Target, the N-terminal domain-containing protein of the lysozyme inhibitor LprI type, from Bacteria candidate phyla: MGWWALPLVLVGFWGITQLDLDCAHKSRSRAQLDRILLAEIETAEDFAQAALGEALGGCLKGADPERCRTETRQRFGTAWTKQKAQIEEKYRRILEEFEVRCRASLT

Starting binder, a nanobody numbered sequentially along its chain: QVQLQESGGGLVQAGDSLRLSCTTSGSSFSRYDFGWFRQAPGEEREFGASINMFGVTNYADSVKGRFTISRDNAKNTVYLQMNSLKAEDTAVYYCAATRMSSLDSESSYQYWGQGTQVTVSS

The site is helical, mixing acidic target residues (Glu42, Glu45, Asp46, Glu88) and Lys84 with nonpolar ones, including Ala48, Leu52, Phe76 and Trp80. The binder reaches it through CDR1 (Arg31, Asp33), CDR2 (positions 52–56) and CDR3 (99–101). All structures and binding effects here are computed, not measured. The starting design is the first running best.

## Variant 1

Problem: Binder Asp33 forms a salt bridge with target Lys84, and Phe54 packs against target Ala48, Leu52, Phe76, Gly77 and Trp80. Is Asp33Asn + Phe54Ala predicted to outperform the running best?

Solution: No, it underperforms badly, with no reliable pose. Losing the charge, the ring or both may be responsible.

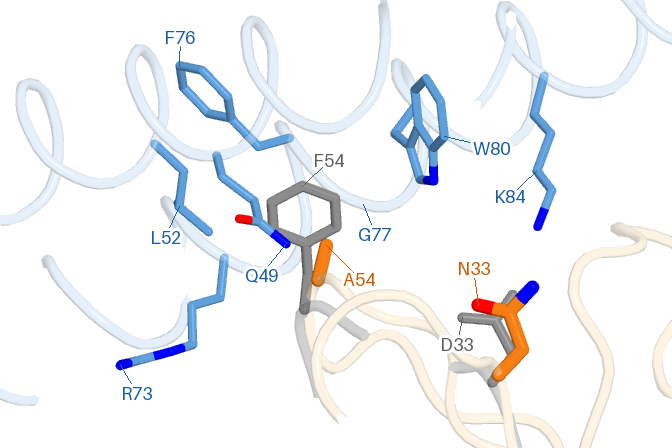
Asp33Asn + Phe54Ala near target Phe76, Trp80 and Lys84, with old side chains gray, new ones orange and target residues blue. Here and below, any dashes link polar atoms that lie close in one sampled model; only those that persist from model to model count as bonds in the text.

## Variant 2

Problem: Binder Asn52 hydrogen-bonds to the backbone of target Gly77. Categorise Asn52Ile by its predicted effect on affinity.

Solution: Affinity-enhancing in the model, so it becomes the running best. Ile52 packs against Gly77, while binder Ser101 stops packing against target Lys84 and Ala85. The old hydrogen bond appears dispensable.

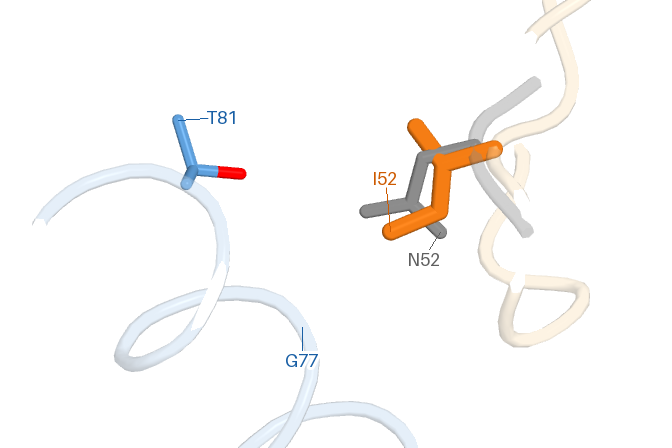
Asn52Ile beside target Gly77 and Thr81.

## Variant 3

Problem: Binder Met53 touches target Glu45, Gln49 and Trp80. Met100 touches target Leu37, Ile41 and Glu88, and its backbone hydrogen-bonds to Lys84. What's the verdict on Met53Arg + Met100Pro?

Solution: Unfavourable, with far weaker predicted binding and no dependable pose. Arginine may crowd the site, or proline may distort CDR3.

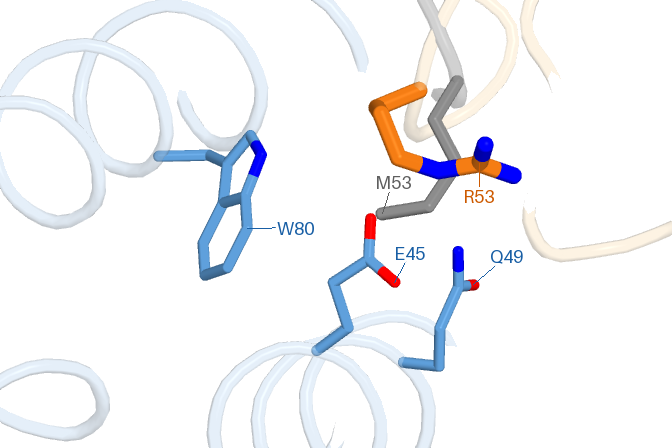
Met53Arg beside target Glu45, Gln49 and Trp80.

## Variant 4

Problem: Binder Ser101 hydrogen-bonds to target Glu88 through both backbone and side chain. Is Ser101Phe expected to bind better than the running best?

Solution: No, far worse, and its placement is uncertain. Phenylalanine probably brings too much bulk, and it lacks the hydroxyl.

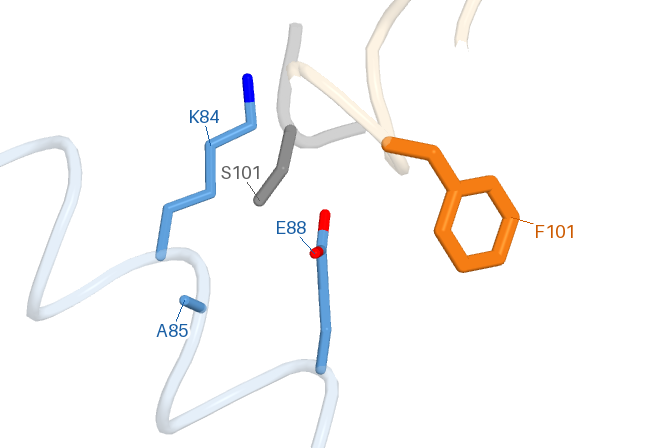
Ser101Phe, overlaid on the earlier pose, near target Lys84 and Glu88.

## Variant 5

Problem: Binder Ile52 rests on target Gly77, and Ser101 bonds to target Glu88. How does Ile52Leu + Ser101Asn affect predicted affinity?

Solution: It reduces it sharply, leaving no convincing pose. Both changes look mild, but altered branching or a larger polar group could spoil a close fit.

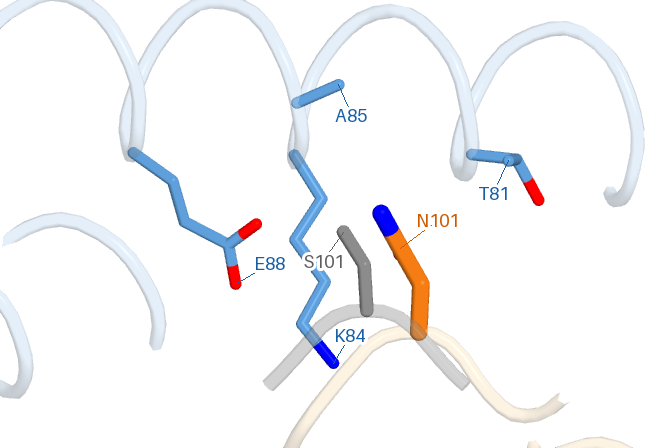
Ser101Asn near target Lys84 and Glu88.

## Variant 6

Problem: Binder Arg99 forms salt bridges with target Glu42 and Glu45 and a backbone hydrogen bond to Lys84. Ser101 bonds to target Glu88. What's the verdict on Arg99Leu + Ser101Arg?

Solution: Strongly unfavourable for predicted binding, with no trustworthy pose. Leucine cannot form salt bridges, and arginine may be oversized at 101.

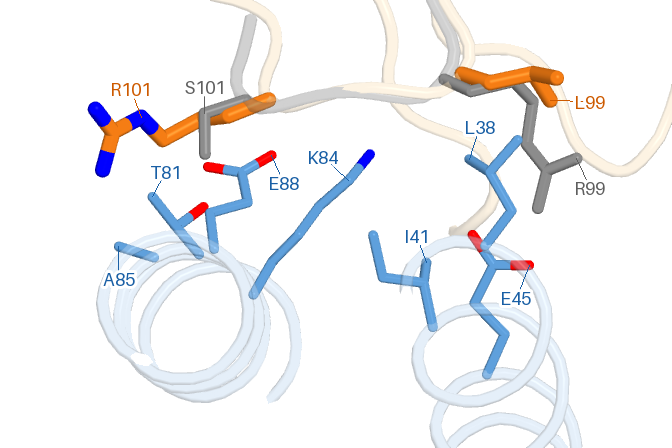
Arg99Leu + Ser101Arg near target Ile41, Glu45 and Glu88.

## Variant 7

Problem: Binder Phe54 now touches target Ala48, Gln49, Leu52 and Trp80, with a backbone hydrogen bond to Arg73. Arg99 pairs with target Glu42 and Glu45. Does Phe54Asn + Arg99Tyr outperform the running best?

Solution: No, predicted binding falls steeply and the pose is unresolved. Lost nonpolar packing and lost charge are both plausible causes.

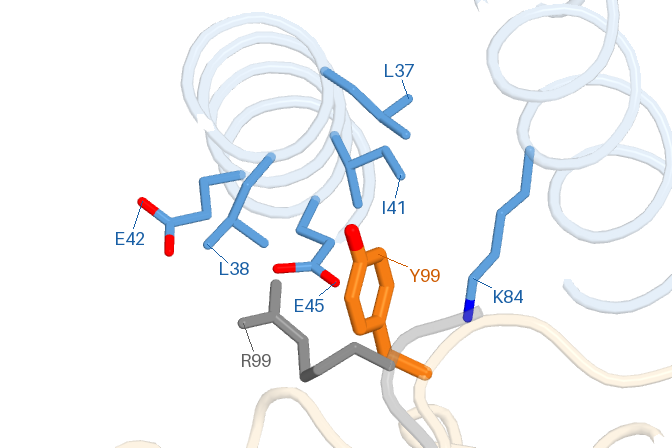
Arg99Tyr, overlaid on the earlier pose, near target Glu42 and Glu45.

## Variant 8

Problem: Binder Ser101 still hydrogen-bonds to target Glu88. Categorise Ser101Tyr.

Solution: Strongly affinity-reducing in the model, with no settled pose. Tyrosine has a hydroxyl yet fares like phenylalanine, suggesting that size matters here.

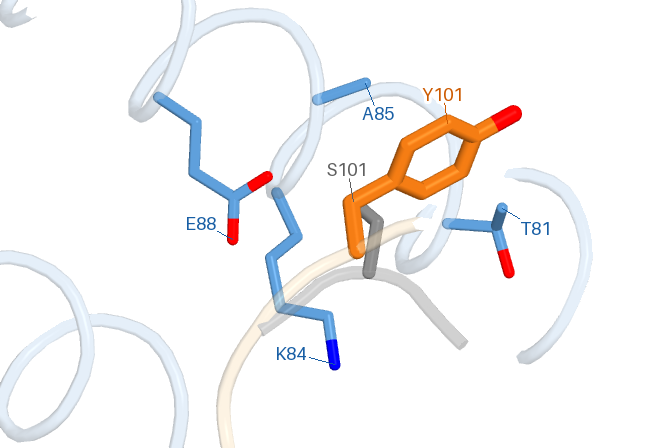
Ser101Tyr near target Lys84, Ala85 and Glu88.

## Variant 9

Problem: Binder Met53 lies against target Glu45, Gln49 and Trp80. Met100 contacts target Leu37, Ile41, Lys84 and Glu88. What's the verdict on Met53Thr + Met100Leu?

Solution: Favourable: predicted binding improves, and both changes carry forward. Thr53 packs against Glu45 and hydrogen-bonds to it, while Leu100 keeps the Lys84 backbone bond and Glu88 packing. Binder Arg99 loses its Glu45 salt bridge, and Arg31 loses its Glu45 packing and its bond to target Glu42's backbone. Threonine's hydroxyl may suit the acidic surface, but neither change is tested alone.

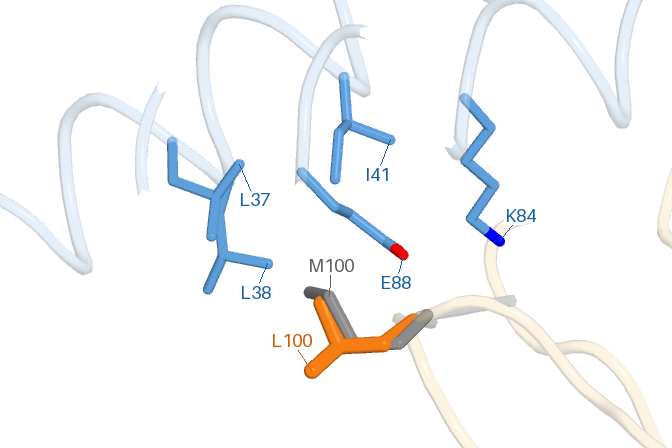
Met100Leu near target Leu37, Lys84 and Glu88.

## Variant 10

Problem: Binder Arg31 touches target Glu42 and forms salt bridges with Glu45 and Asp46. Is Arg31Tyr predicted to outperform the running best?

Solution: No, it underperforms by a wide margin. Tyr31 packs against Glu45 and Asp46 and hydrogen-bonds to Asp46, which apparently cannot replace charge pairing.

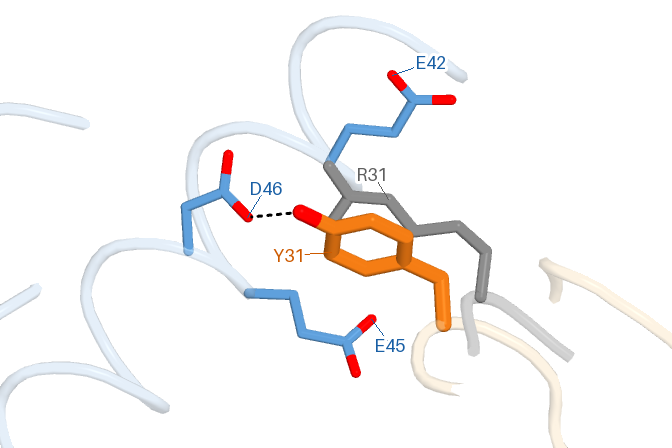
Arg31Tyr beside target Glu42, Glu45 and Asp46.

## Variant 11

Problem: Binder Phe54 sits against target Ala48, Gln49, Leu52, Phe76 and Trp80, while Leu100 contacts target Lys84 and Glu88. Categorise Phe54Asp + Leu100Asn.

Solution: Predicted affinity drops greatly, and no clear pose emerges. Burying aspartate among nonpolar residues is probably costly, though Asn100 may contribute.

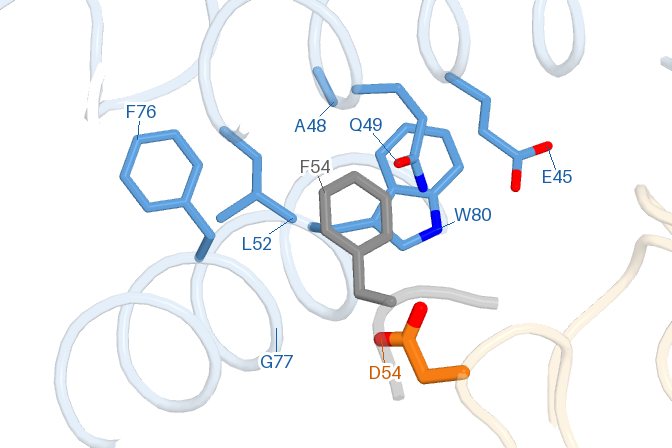
Phe54Asp near target Leu52, Phe76 and Trp80.

## Variant 12

Problem: Binder Ser30 only grazes target Glu45, and Ser101 bonds to target Glu88. What's the verdict on Ser30Glu + Ser101Asn?

Solution: Unfavourable, with weaker predicted binding. Glu30 also grazes Glu45. Asn101 packs against target Lys84 and keeps only the backbone bond to Glu88. Binder Arg99 loses its Lys84 bond, and Phe54 trades target Phe76 packing for a backbone bond to Arg73. The missing hydroxyl or repulsion near Glu45 could explain the decline.

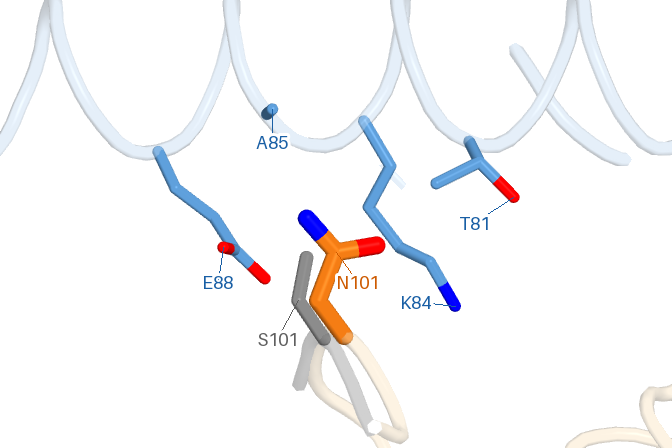
Ser101Asn beside target Lys84 and Glu88.

## Variant 13

Problem: Binder Thr53 hydrogen-bonds to target Glu45, and Phe54 covers the patch around target Trp80. Is Thr53Leu + Phe54Lys expected to beat the running best?

Solution: No, it falls far short, without a credible pose. Leucine lacks the hydroxyl, and lysine probably suits the nonpolar patch poorly.

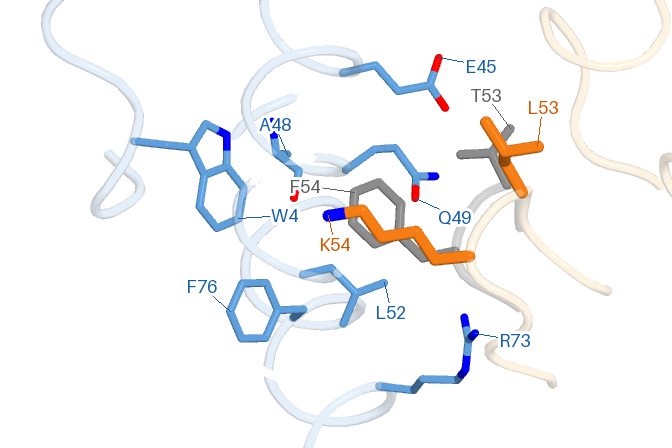
Thr53Leu + Phe54Lys, overlaid on the earlier pose, near target Glu45, Leu52 and Phe76.

## Variant 14

Problem: Binder Phe54 contacts target Ala48, Gln49, Leu52, Phe76 and Trp80. Categorise Phe54His.

Solution: Strongly affinity-reducing, by prediction. His54 hydrogen-bonds to Gln49 and touches Gln49, Leu52, Phe76, Gly77 and Trp80, but not Ala48. With so much contact retained, the smaller ring's polarity is a likely cause.

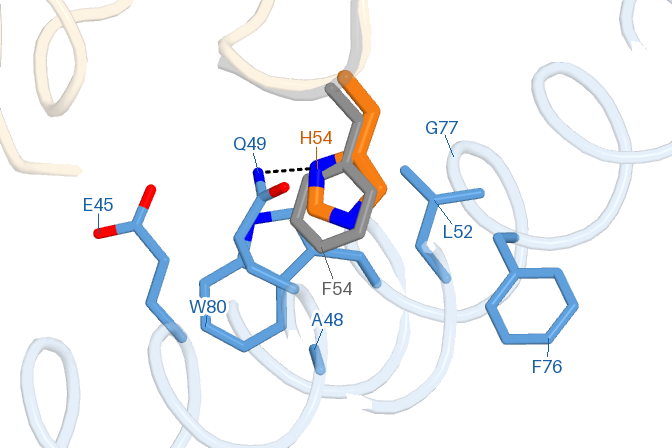
Phe54His among target Gln49, Leu52, Phe76 and Trp80.

## Variant 15

Problem: Binder Ile52 packs against target Gly77. What's the verdict on Ile52Phe?

Solution: Unfavourable, with much weaker predicted binding. Phe52 just brushes target Thr81. Binder Val56 shifts from target Gln74 to Gly77, Leu100 gains target Leu37, and Phe54 loses target Phe76. The bulky ring may displace CDR2.

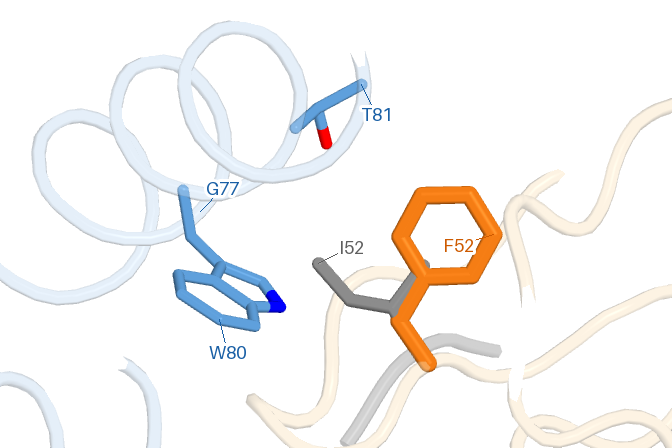
Ile52Phe near target Gly77, Trp80 and Thr81.

## Variant 16

Problem: Binder Phe54 packs around target Trp80, and Leu100 contacts target Lys84 and Glu88. Does Phe54Ser + Leu100Val outperform the running best?

Solution: No, it is predicted to bind far worse, and its pose is indeterminate. Serine probably leaves the nonpolar patch uncovered; valine's share is unknown.

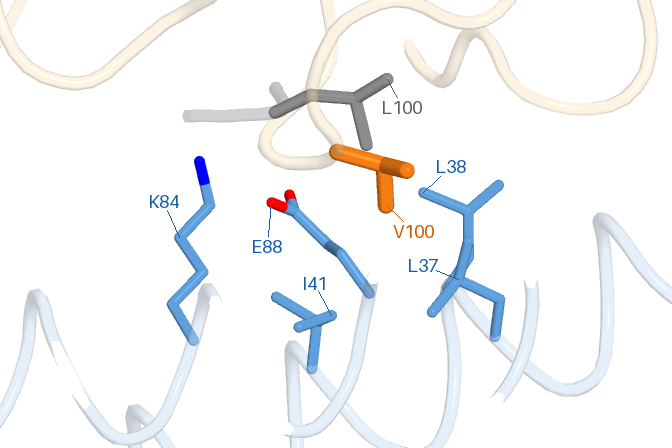
Leu100Val near target Leu37, Lys84 and Glu88.

## Variant 17

Problem: Binder Ile52 rests on target Gly77, while Ser102 in CDR3 makes no consistent target contact. Categorise Ile52Asp + Ser102Gly.

Solution: Affinity-enhancing in the model, so both changes are kept. Asp52 only skims target Trp80 and Thr81, and Gly102 has no lasting contact. Binder Val56 moves from target Gln74 to Gly77, and Leu100 from target Glu88 to Leu37. These contacts do not explain the gain, and neither change can be credited alone.

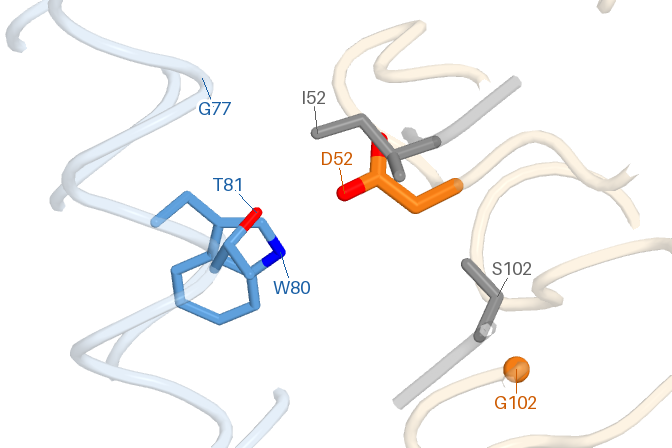
Ile52Asp + Ser102Gly, with target Gly77, Trp80 and Thr81.

## What the predictions favour

Variant 17 is the overall best, differing from the start by Asn52Asp + Met53Thr + Met100Leu + Ser102Gly. It has a confidently modelled interface and far better predicted binding than the starting design.

Final sequence: QVQLQESGGGLVQAGDSLRLSCTTSGSSFSRYDFGWFRQAPGEEREFGASIDTFGVTNYADSVKGRFTISRDNAKNTVYLQMNSLKAEDTAVYYCAATRLSGLDSESSYQYWGQGTQVTVSS

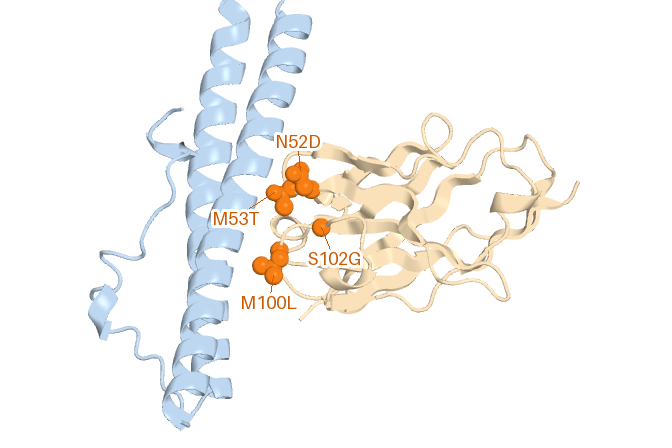
The final complex, with the target pale blue, the binder pale orange and side chains that differ from the start as orange spheres.

The predictions favour a nonpolar aromatic ring at binder position 54, against target Ala48, Leu52, Phe76 and Trp80. Around it they favour complementary charges: binder Arg31 for target Glu45 and Asp46, Arg99 for Glu42, and Asp33 for Lys84. Of these three, only Arg31 is tested alone. They also favour serine's small hydroxyl side chain at 101, bonding to target Glu88.

Binder Thr53, bonding to target Glu45, and Leu100, touching Leu37 and bonding to Lys84 through its backbone, are supported as a pair. Position 52 accepts isoleucine or, alongside Gly102, aspartate. The predictions argue against aromatic bulk at 52 or 101, polar or small replacements for Phe54, and giving up the positive charges that face the target's acidic residues.